How can a small helical binder cover exposed hydrophobic side chains while accommodating the charged and polar groups beside them? That is the problem posed by this site on a zinc/iron-chelating domain-containing protein from Bacteroidota. Every structure and change in binding described here is computed, not measured.

Target: MPHTAYETNLQTIAVAATEKEEENDHFMRSLRHYDGAMLDEMAHRVYEDVNAAIDCTTCGNCCKTLVVNITSPEIERLAVFMQMEEAALRDKYIEESLAGNCFINSIPCHFLSGTSCSIYTERFTECRDFPHLHKPGFRERFLGTLLHYGSCPIIYNTVEQMKKELNFTE

Starting binder: MSREELDEILDEFAEVYELLRKRRSSRRRRELRNFVFLYDFFFYYGPDDEEARRRVREGLEELRERLA

This is the structural model for those sequences.
Amino acid sequence: MPHTAYETNLQTIAVAATEKEEENDHFMRSLRHYDGAMLDEMAHRVYEDVNAAIDCTTCGNCCKTLVVNITSPEIERLAVFMQMEEAALRDKYIEESLAGNCFINSIPCHFLSGTSCSIYTERFTECRDFPHLHKPGFRERFLGTLLHYGSCPIIYNTVEQMKKELNFTE
Amino acid sequence: MSREELDEILDEFAEVYELLRKRRSSRRRRELRNFVFLYDFFFYYGPDDEEARRRVREGLEELRERLA
């Protein structure tokens, strides 16, 4: 059997996140010691490796837990896709914050089917960009990354591999 | 937006997050959901949109008051 490099068991990851809360806080603070561009290059490479090895369509946990922002053009497209009047779609599927921002009003997401998104090729922009580990600013985004550490195998394993690459010691 | 502005708002997020962690209440699920929303919204819109940044700060203040 080839070596299994990554943890994908959701229960194990959730327990680890609780156990490693102090460790992860220390790791987050330690990131200020490094050059931001160097962190970004490392994170992008590590993320690419982890993302290639973990099939999100077998997990589905972000669709069960993520708050999904959606824009007016995306609402219009969804209305066409679902063959609904836009006003009816907004009333049924969309919640608007006090600040006027729109998001899908259900957790789990309405489009979760089993462990995969029923509209995967038409995913909303926020779902396409999640977990944002391909973007610059790894250090600045890291609190947000940790918010999902206990629920996303891609984030969990990327962070754990970053600790190894940086020779982080608790 | 300036580096100083970014650092300030990240510090504000960190302060509110610590309040959420200290509460340990299962009834804080809504407040954590609001926090995650504001964080993701900030990184999605905030770097290029001053109004978005203002909305984020207003939301954080509302959360801080509810957690007080």
């Amino acid at each position: 059997m080839p070596h299994t490099a990554y943890e994908t068991n959701l229960q194990t990851i959730a327990v680890a996140a609780t156990e490693k809360e102090e460790e992860n806080d220390h790791f987050m603070r330690s990131l200020r010691h490094y050059d931001g561009a160097m962190l970004d290059e490392m994170a992008h490479r590590v993320y690419e490796d982890v993302n290639a090895a973990i099939d999100c369509t077998t997990c589905g946990n972000c669709c069960k837990t993520l708050v999904v922002n959606i824009t007016s053009p995306e609402i219009e497209r969804l209305a066409v896709f679902m063959q609904m009047e836009e006003a009816a779609l907004r009333d049924k599927y969309i919640e608007e914050s006090l600040a006027g921002n729109c998001f899908i009003n259900s957790i789990p997401c309405h489009f979760l089917s089993g462990t995969s998104c029923s509209i995967y090729t038409e995913r909303f922009t926020e779902c396409r960009d999640f977990p944002h580990l391909h973007k610059p600013g790894f250090r600045e985004r890291f609190l947000g990354t940790l918010l999902h550490y206990g629920s996303c195998p891609i984030i969990y394993n990327t962070v754990e591999q970053m600790k190894k690459e940086l020779n982080f010691t608790e | 937006m300036s580096r100083e502005e970014l650092d300030e708002i990240l510090d504000e997020f960190a302060e509110v997050y610590e309040l959420l962690r200290k509460r340990r209440s299962s009834r804080r699920r809504r407040e954590l959901r609001n926090f995650v929303f504001l964080y993701d919204f900030f990184f999605y819109y905030g770097p290029d949109d001053e109004e978005a940044r203002r909305r984020v700060r207003e939301g954080l203040e509302e959360l801080r008051e509810r957690l007080a």

Each mutant is made from the working design, initially the starting binder, and replaces it only by improving on it. Swapped residues belong to the binder, and the residues they touch to the target.

What does L6I/R33Q/Y44N do? L6 grazes target E140, R33 rests on I107, and Y44 on T125.

Prediction: The effect is negative. The mutant cannot be placed confidently on the target, so no contacts explain the loss.

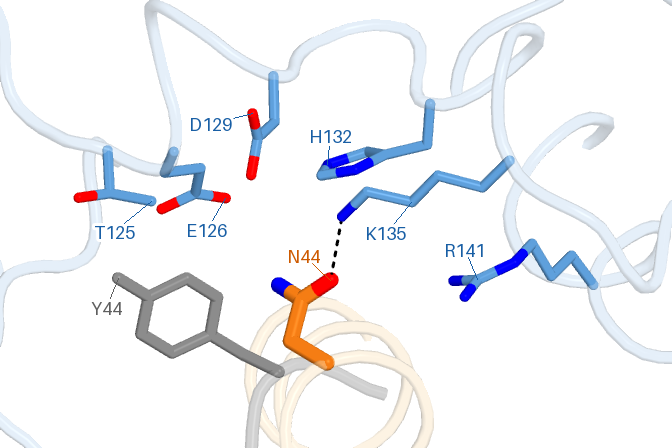
Y44N near target T125 and R141, with the old side chain gray, the new orange and target residues blue. In every panel, a dashed line is a polar contact in that particular model; the text counts only contacts that most of the models share.

How does R3W/L6V/F35L/F43L fare? R3 forms a salt bridge with target E140, which L6 grazes; F35 covers L143 and L147, and F43 lies against R141.

Prediction: Negative, with no reliable pose. Losing the salt bridge and two interface rings may contribute.

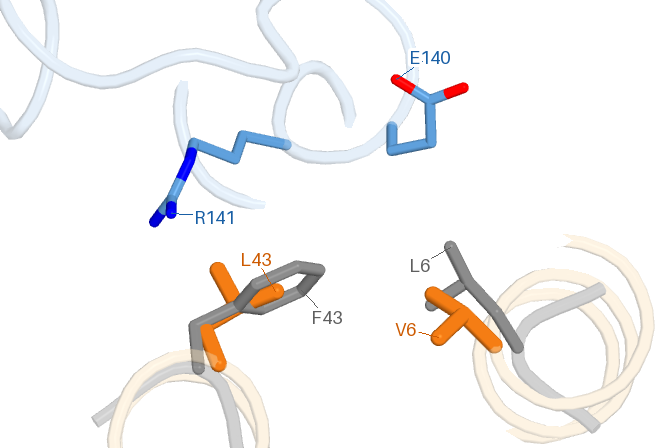
F43L and L6V near target E140 and R141, overlaid on the working design's pose.

What about R3Q/Y17F/R33K? R3 pairs with target E140, Y17 covers L143 and L147, and R33 meets I107.

Prediction: A negative effect, and an uncertain placement. Glutamine cannot keep the salt bridge, one possible cause.

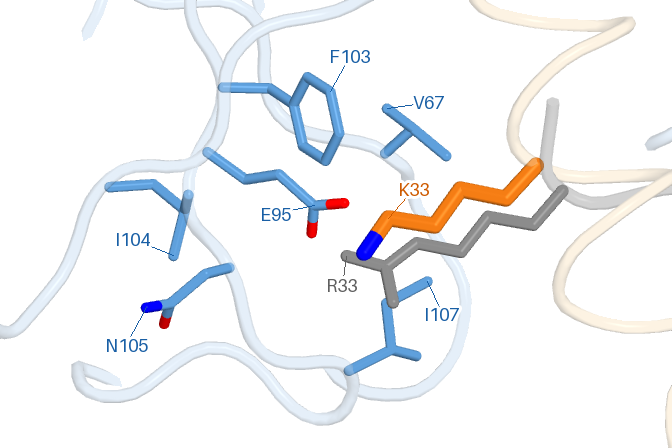
R33K near target F103 and I107.

What follows from L10F/F35N/F37L/F43M? L10 touches target E140, F35 touches L143 and L147, and F43 touches R141; F37 spans V67, N69, S97, N101 and F103.

Prediction: The result is negative, without a dependable pose. Polar asparagine probably suits the two target leucines poorly.

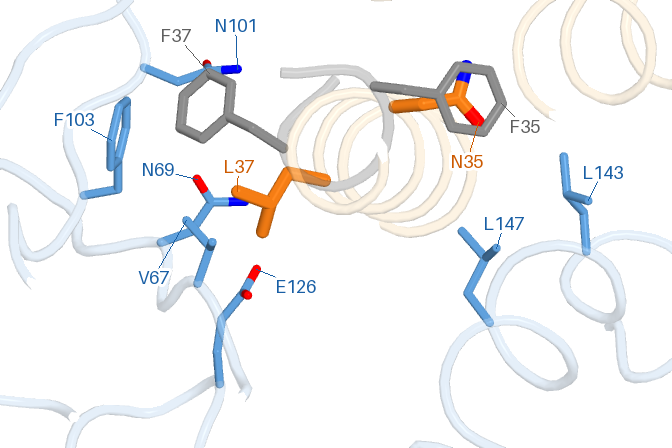
F37L and F35N near target V67, F103, L143 and L147.

How does V36I/F43Y/E62K compare? V36 sits on target L147 and F43 on R141, while E62 brushes L98.

Prediction: It comes out negative. With the pose unresolved, added bulk and reversed charge cannot be told apart as causes.

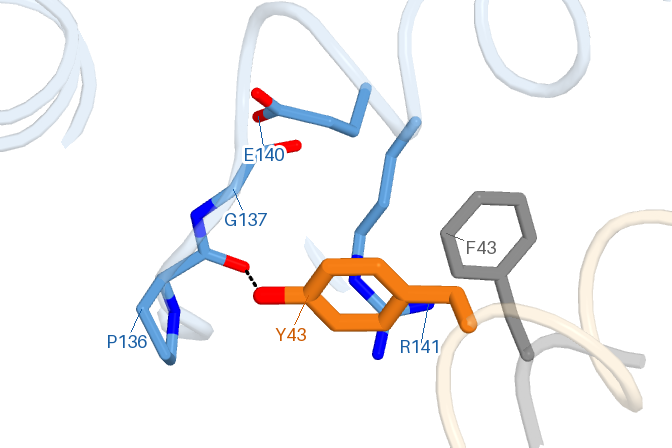
F43Y beside target E140 and R141.

What happens with F13Y/R21H/F43K/Y45R? F13 and R21 graze target L143 and E21 respectively; F43 meets R141, and Y45 meets T71.

Prediction: The effect is strongly negative, and placement is unreliable. Lysine may be repelled by target R141, though that swap is not isolated.

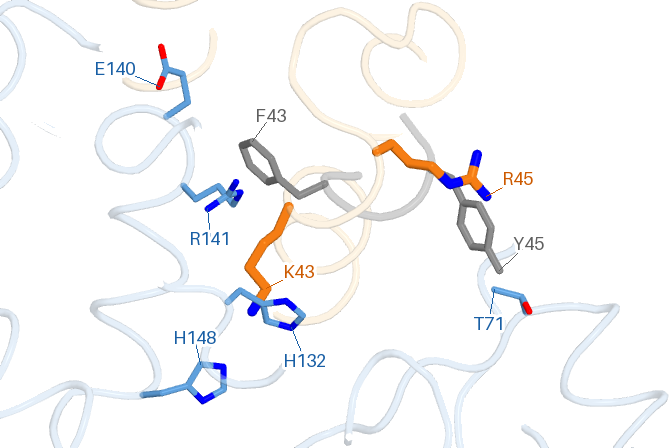
F43K and Y45R near target R141 and T71.

And R21N/D40K/Y45Q? R21 brushes target E21, D40 sits near the like charge of E126, and Y45 rests on T71.

Prediction: Negative, with no trustworthy pose to explain it. Reversing the charge facing target E126 is not enough in this combination.

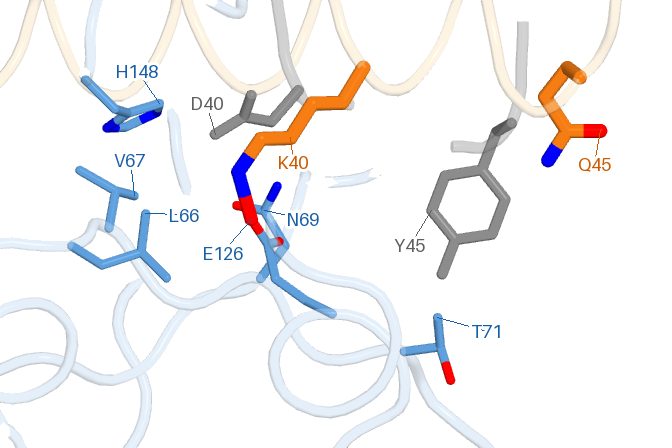
D40K and Y45Q near target N69, T71 and E126.

What comes of L6A/Y17F/F41K/Y45H? L6 grazes target E140, Y17 covers L143 and L147, F41 lies against N101, and Y45 against T71.

Prediction: The effect is negative, and the binder's position is in doubt. A charged, flexible lysine may be a poor substitute for the ring beside target N101, though any of the four swaps could contribute.

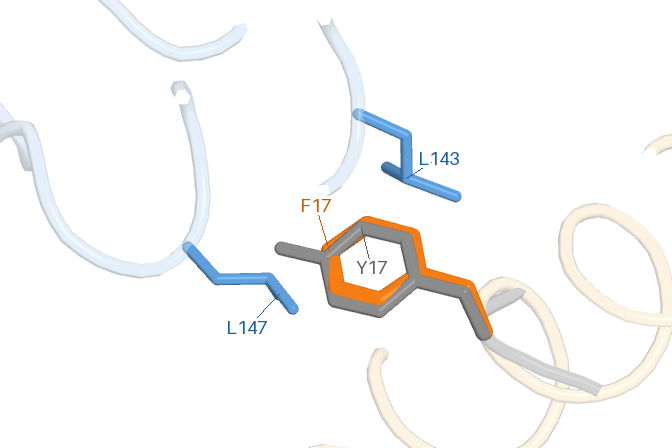
Y17F near target L143 and L147, overlaid on the working design's pose.

What does L10I/R21P/R55L/E62Q change? L10 touches target E140, R55 hydrogen-bonds to the A99 backbone, and R21 and E62 skim E21 and L98 respectively.

Prediction: The change is negative and the pose uncertain. Proline may disrupt the first helix, and leucine cannot make arginine's hydrogen bond.

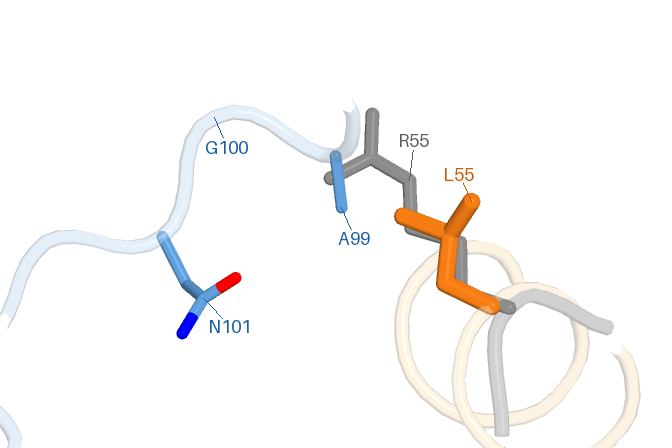
R55L beside target A99 and G100.

Where does L10D/F13L/R33T/F35T lead? L10 meets target E140, F13 grazes L143, R33 meets I107, and F35 covers L143 and L147.

Prediction: To a negative effect, without a clear placement. Aspartate may repel target E140, and threonine offers the leucines little hydrophobic surface.

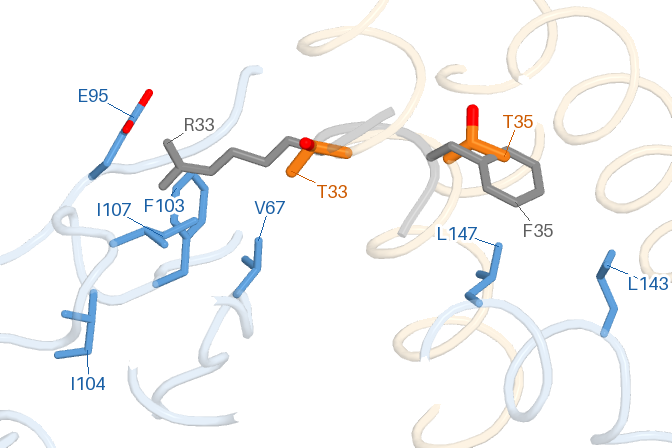
R33T and F35T near target I107, L143 and L147, overlaid on the working design's pose.

How does R33K/Y45R/R55E fare? R33 touches target I107, Y45 touches T71, and R55 bonds to the A99 backbone.

Prediction: The effect is about neutral. Those contacts fade, while binder E18 gains a salt bridge to target R29 and binder D40 no longer crowds target E126. Gains and losses may cancel.

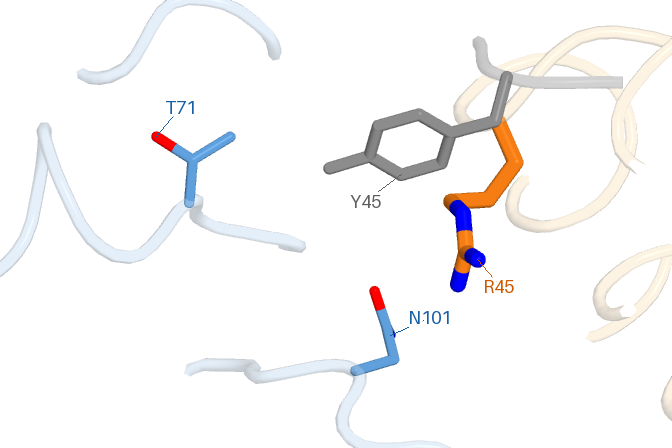
Y45R near target T71 and N101.

What about F37V/D40N/Y45Q? F37 spans target V67, N69, S97, N101 and F103, D40 faces E126, and Y45 rests on T71.

Prediction: The effect is positive, and this becomes the working design. V37 keeps target V67, S97 and F103, and its backbone hydrogen-bonds to N69. N40 and Q45 both hydrogen-bond to E126, and Q45 also to the N69 backbone. Trading repulsion for hydrogen bonds plausibly helps, although Y45Q also appears in an earlier losing mutant.

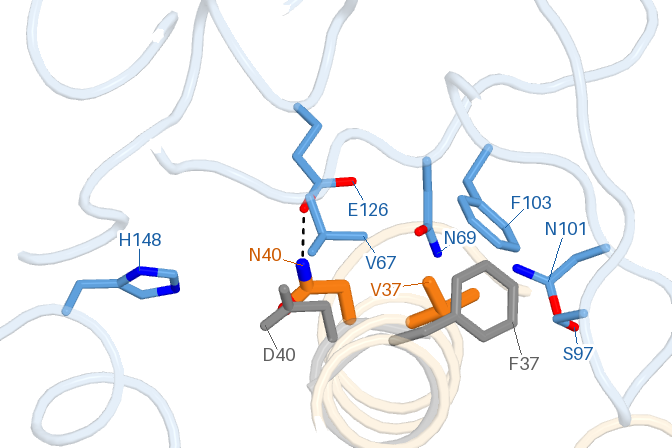
F37V and D40N near target V67, N69, F103 and E126.

What follows from R3N/Y39L/Y44H/Q45N? R3 pairs with target E140. Y39 hydrogen-bonds to the R141 and G144 backbones, Y44 now to R141 while touching H132, and Q45 to N69 and E126.

Prediction: A large negative effect, with no reliable pose. Shortening four interface side chains probably leaves their partners out of reach.

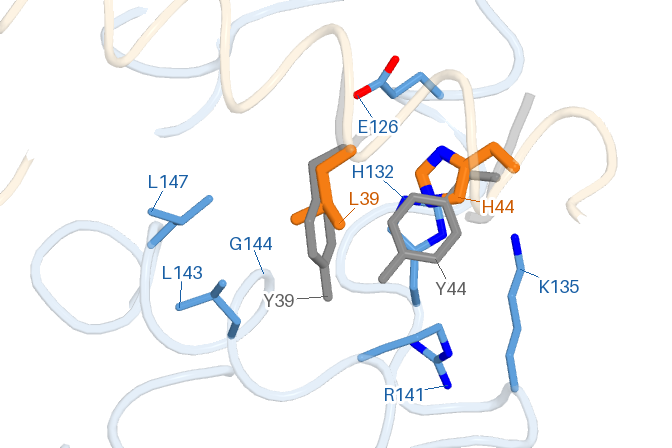
Y44H and Y39L near target H132, R141 and G144, overlaid on the working design's pose.

How does N34Q/Y39F/V56I compare? N34 touches target L98, Y39 bonds to the R141 and G144 backbones, and V56 has no steady partner.

Prediction: Positive, so the swaps are kept. Q34 reaches target S97 and hydrogen-bonds to the L98 backbone, F39 still lies against R141, L143 and G144, and I56 grazes A99. Glutamine's extra reach may help, and the tyrosine hydroxyl appears dispensable.

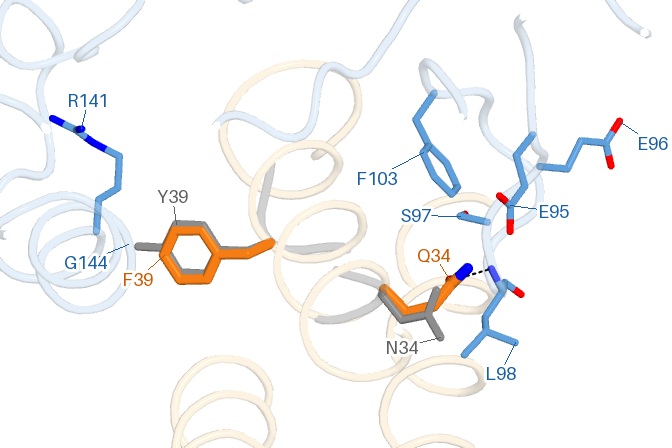
Y39F and N34Q near target R141, G144, S97 and L98.

What does E18F/L32H/F35L/G59A do? E18 sits near the like charge of target D25, L32 has no steady contact, F35 covers L143 and L147, and G59 brushes L98.

Prediction: The effect is positive, and all four carry forward. F18 lies on target D25 and M28, H32 grazes L147, L35 retains L147, and A59 meets L98 and A99. Less repulsion and added nonpolar contact are likely contributors.

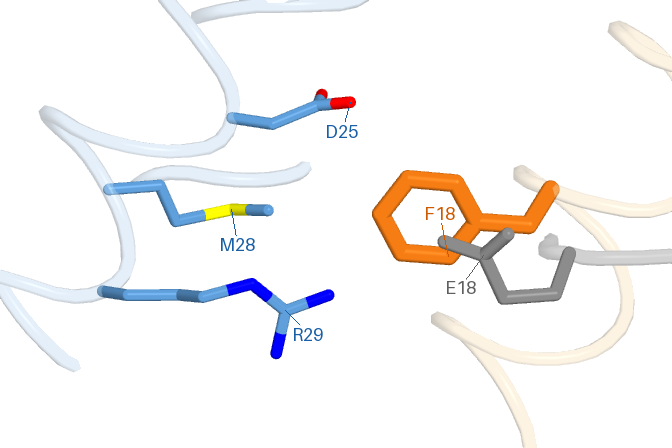
E18F beside target D25, M28 and R29.

And R27L/L38I/I56V/E65R? L38 rests on target A99 and I56 grazes it; R27 and E65 make no lasting contact.

Prediction: A positive effect makes this the working design. I38 only skims target S97 through A99, V56 still grazes A99, and L27 and R65 lack steady partners. Binder V36 and V37 regain target V67 and S97 respectively, but the contacts do not clearly explain the gain.

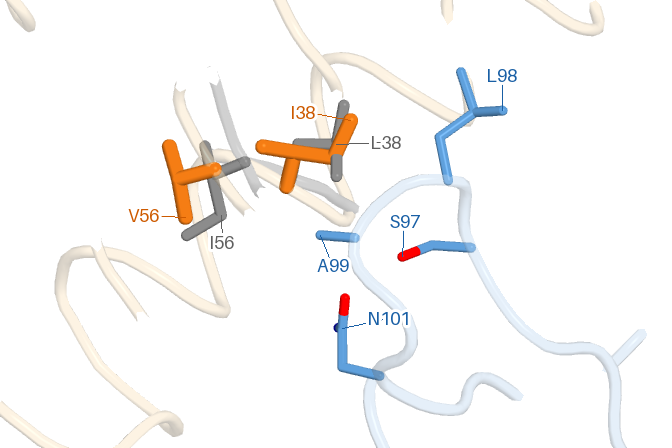
L38I and I56V near target S97, L98 and A99.

What happens with R3Q/R33A/F43M/Q45G? R3 pairs with target E140, R33 touches V67 and I107, F43 touches R141, and Q45 touches N69.

Prediction: The effect is strongly negative, and the binder adopts a different pose. Q3 loses contact, A33 meets target F103, M43 meets F130 and H148, and G45 grazes R141. Removing several anchors together may permit the shift.

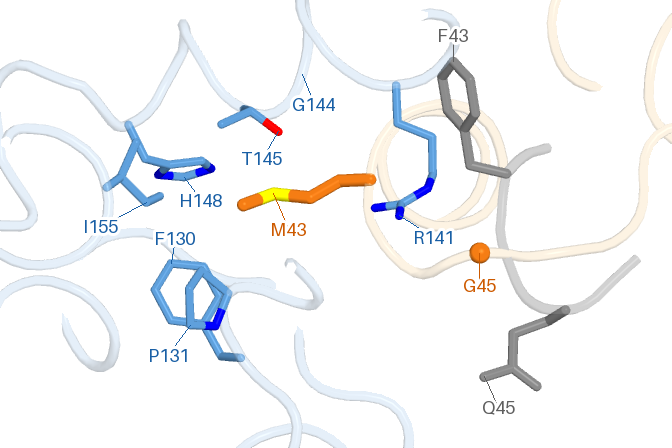
F43M and Q45G near target F130, R141 and H148, with the working design overlaid on the mutant's pose.

How does S26R/F43M/E61A fare? F43 lies against target R141; S26 and E61 have no steady partners.

Prediction: Roughly neutral, so the working design stays. M43 touches target E140 and R141, while R26 and A61 gain no partners. Methionine seems tolerable here, suggesting that the earlier losses involving F43M depend on its companion swaps.

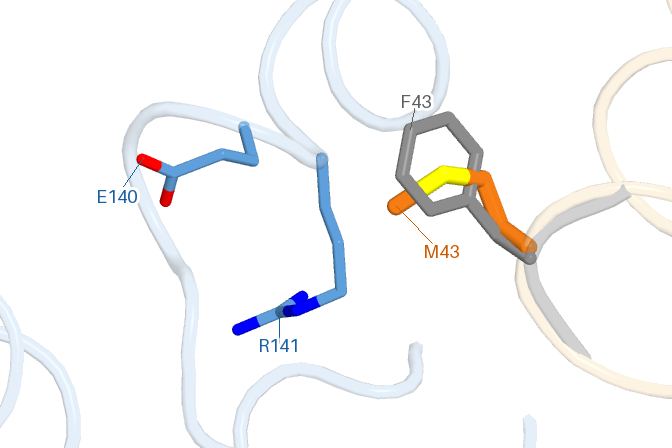
F43M beside target E140 and R141.

The best design overall is the one completed by R27L/L38I/I56V/E65R, with a confidently modelled interface and far better predicted binding than the start: MSREELDEILDEFAEVYFLLRKRRSSLRRREHRQLVVIFNFFFYQGPDDEEARRRVREALEELRRRLA

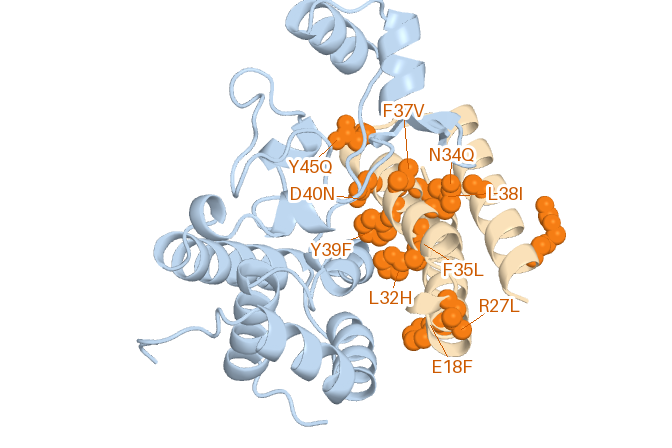
The final complex, with the target pale blue, the binder pale orange and side chains that differ from the start as orange spheres.

The predictions favor an interface centred on the binder's second helix. Aliphatic L35, V36 and V37 cover target L147, V67 and F103, while aromatic F39, F43 and Y44 gather around target R141, with methionine apparently acceptable at 43. Neutral amides suit the polar spots: binder Q34 at the target L98 backbone, and N40 and Q45 at target N69, near E126.

The flanking helices add support. Binder R3 pairs with target E140, the rings of Y17 and F18 cover target L143, L147 and M28, and small A59 fits against target L98 and A99.

The predictions disfavor binder acids facing target D25, E126 or E140, small polar residues at binder position 35, lysine at 41 or 43, and trimming several anchors at once. Because every mutant combines swaps, each of these preferences remains an inference.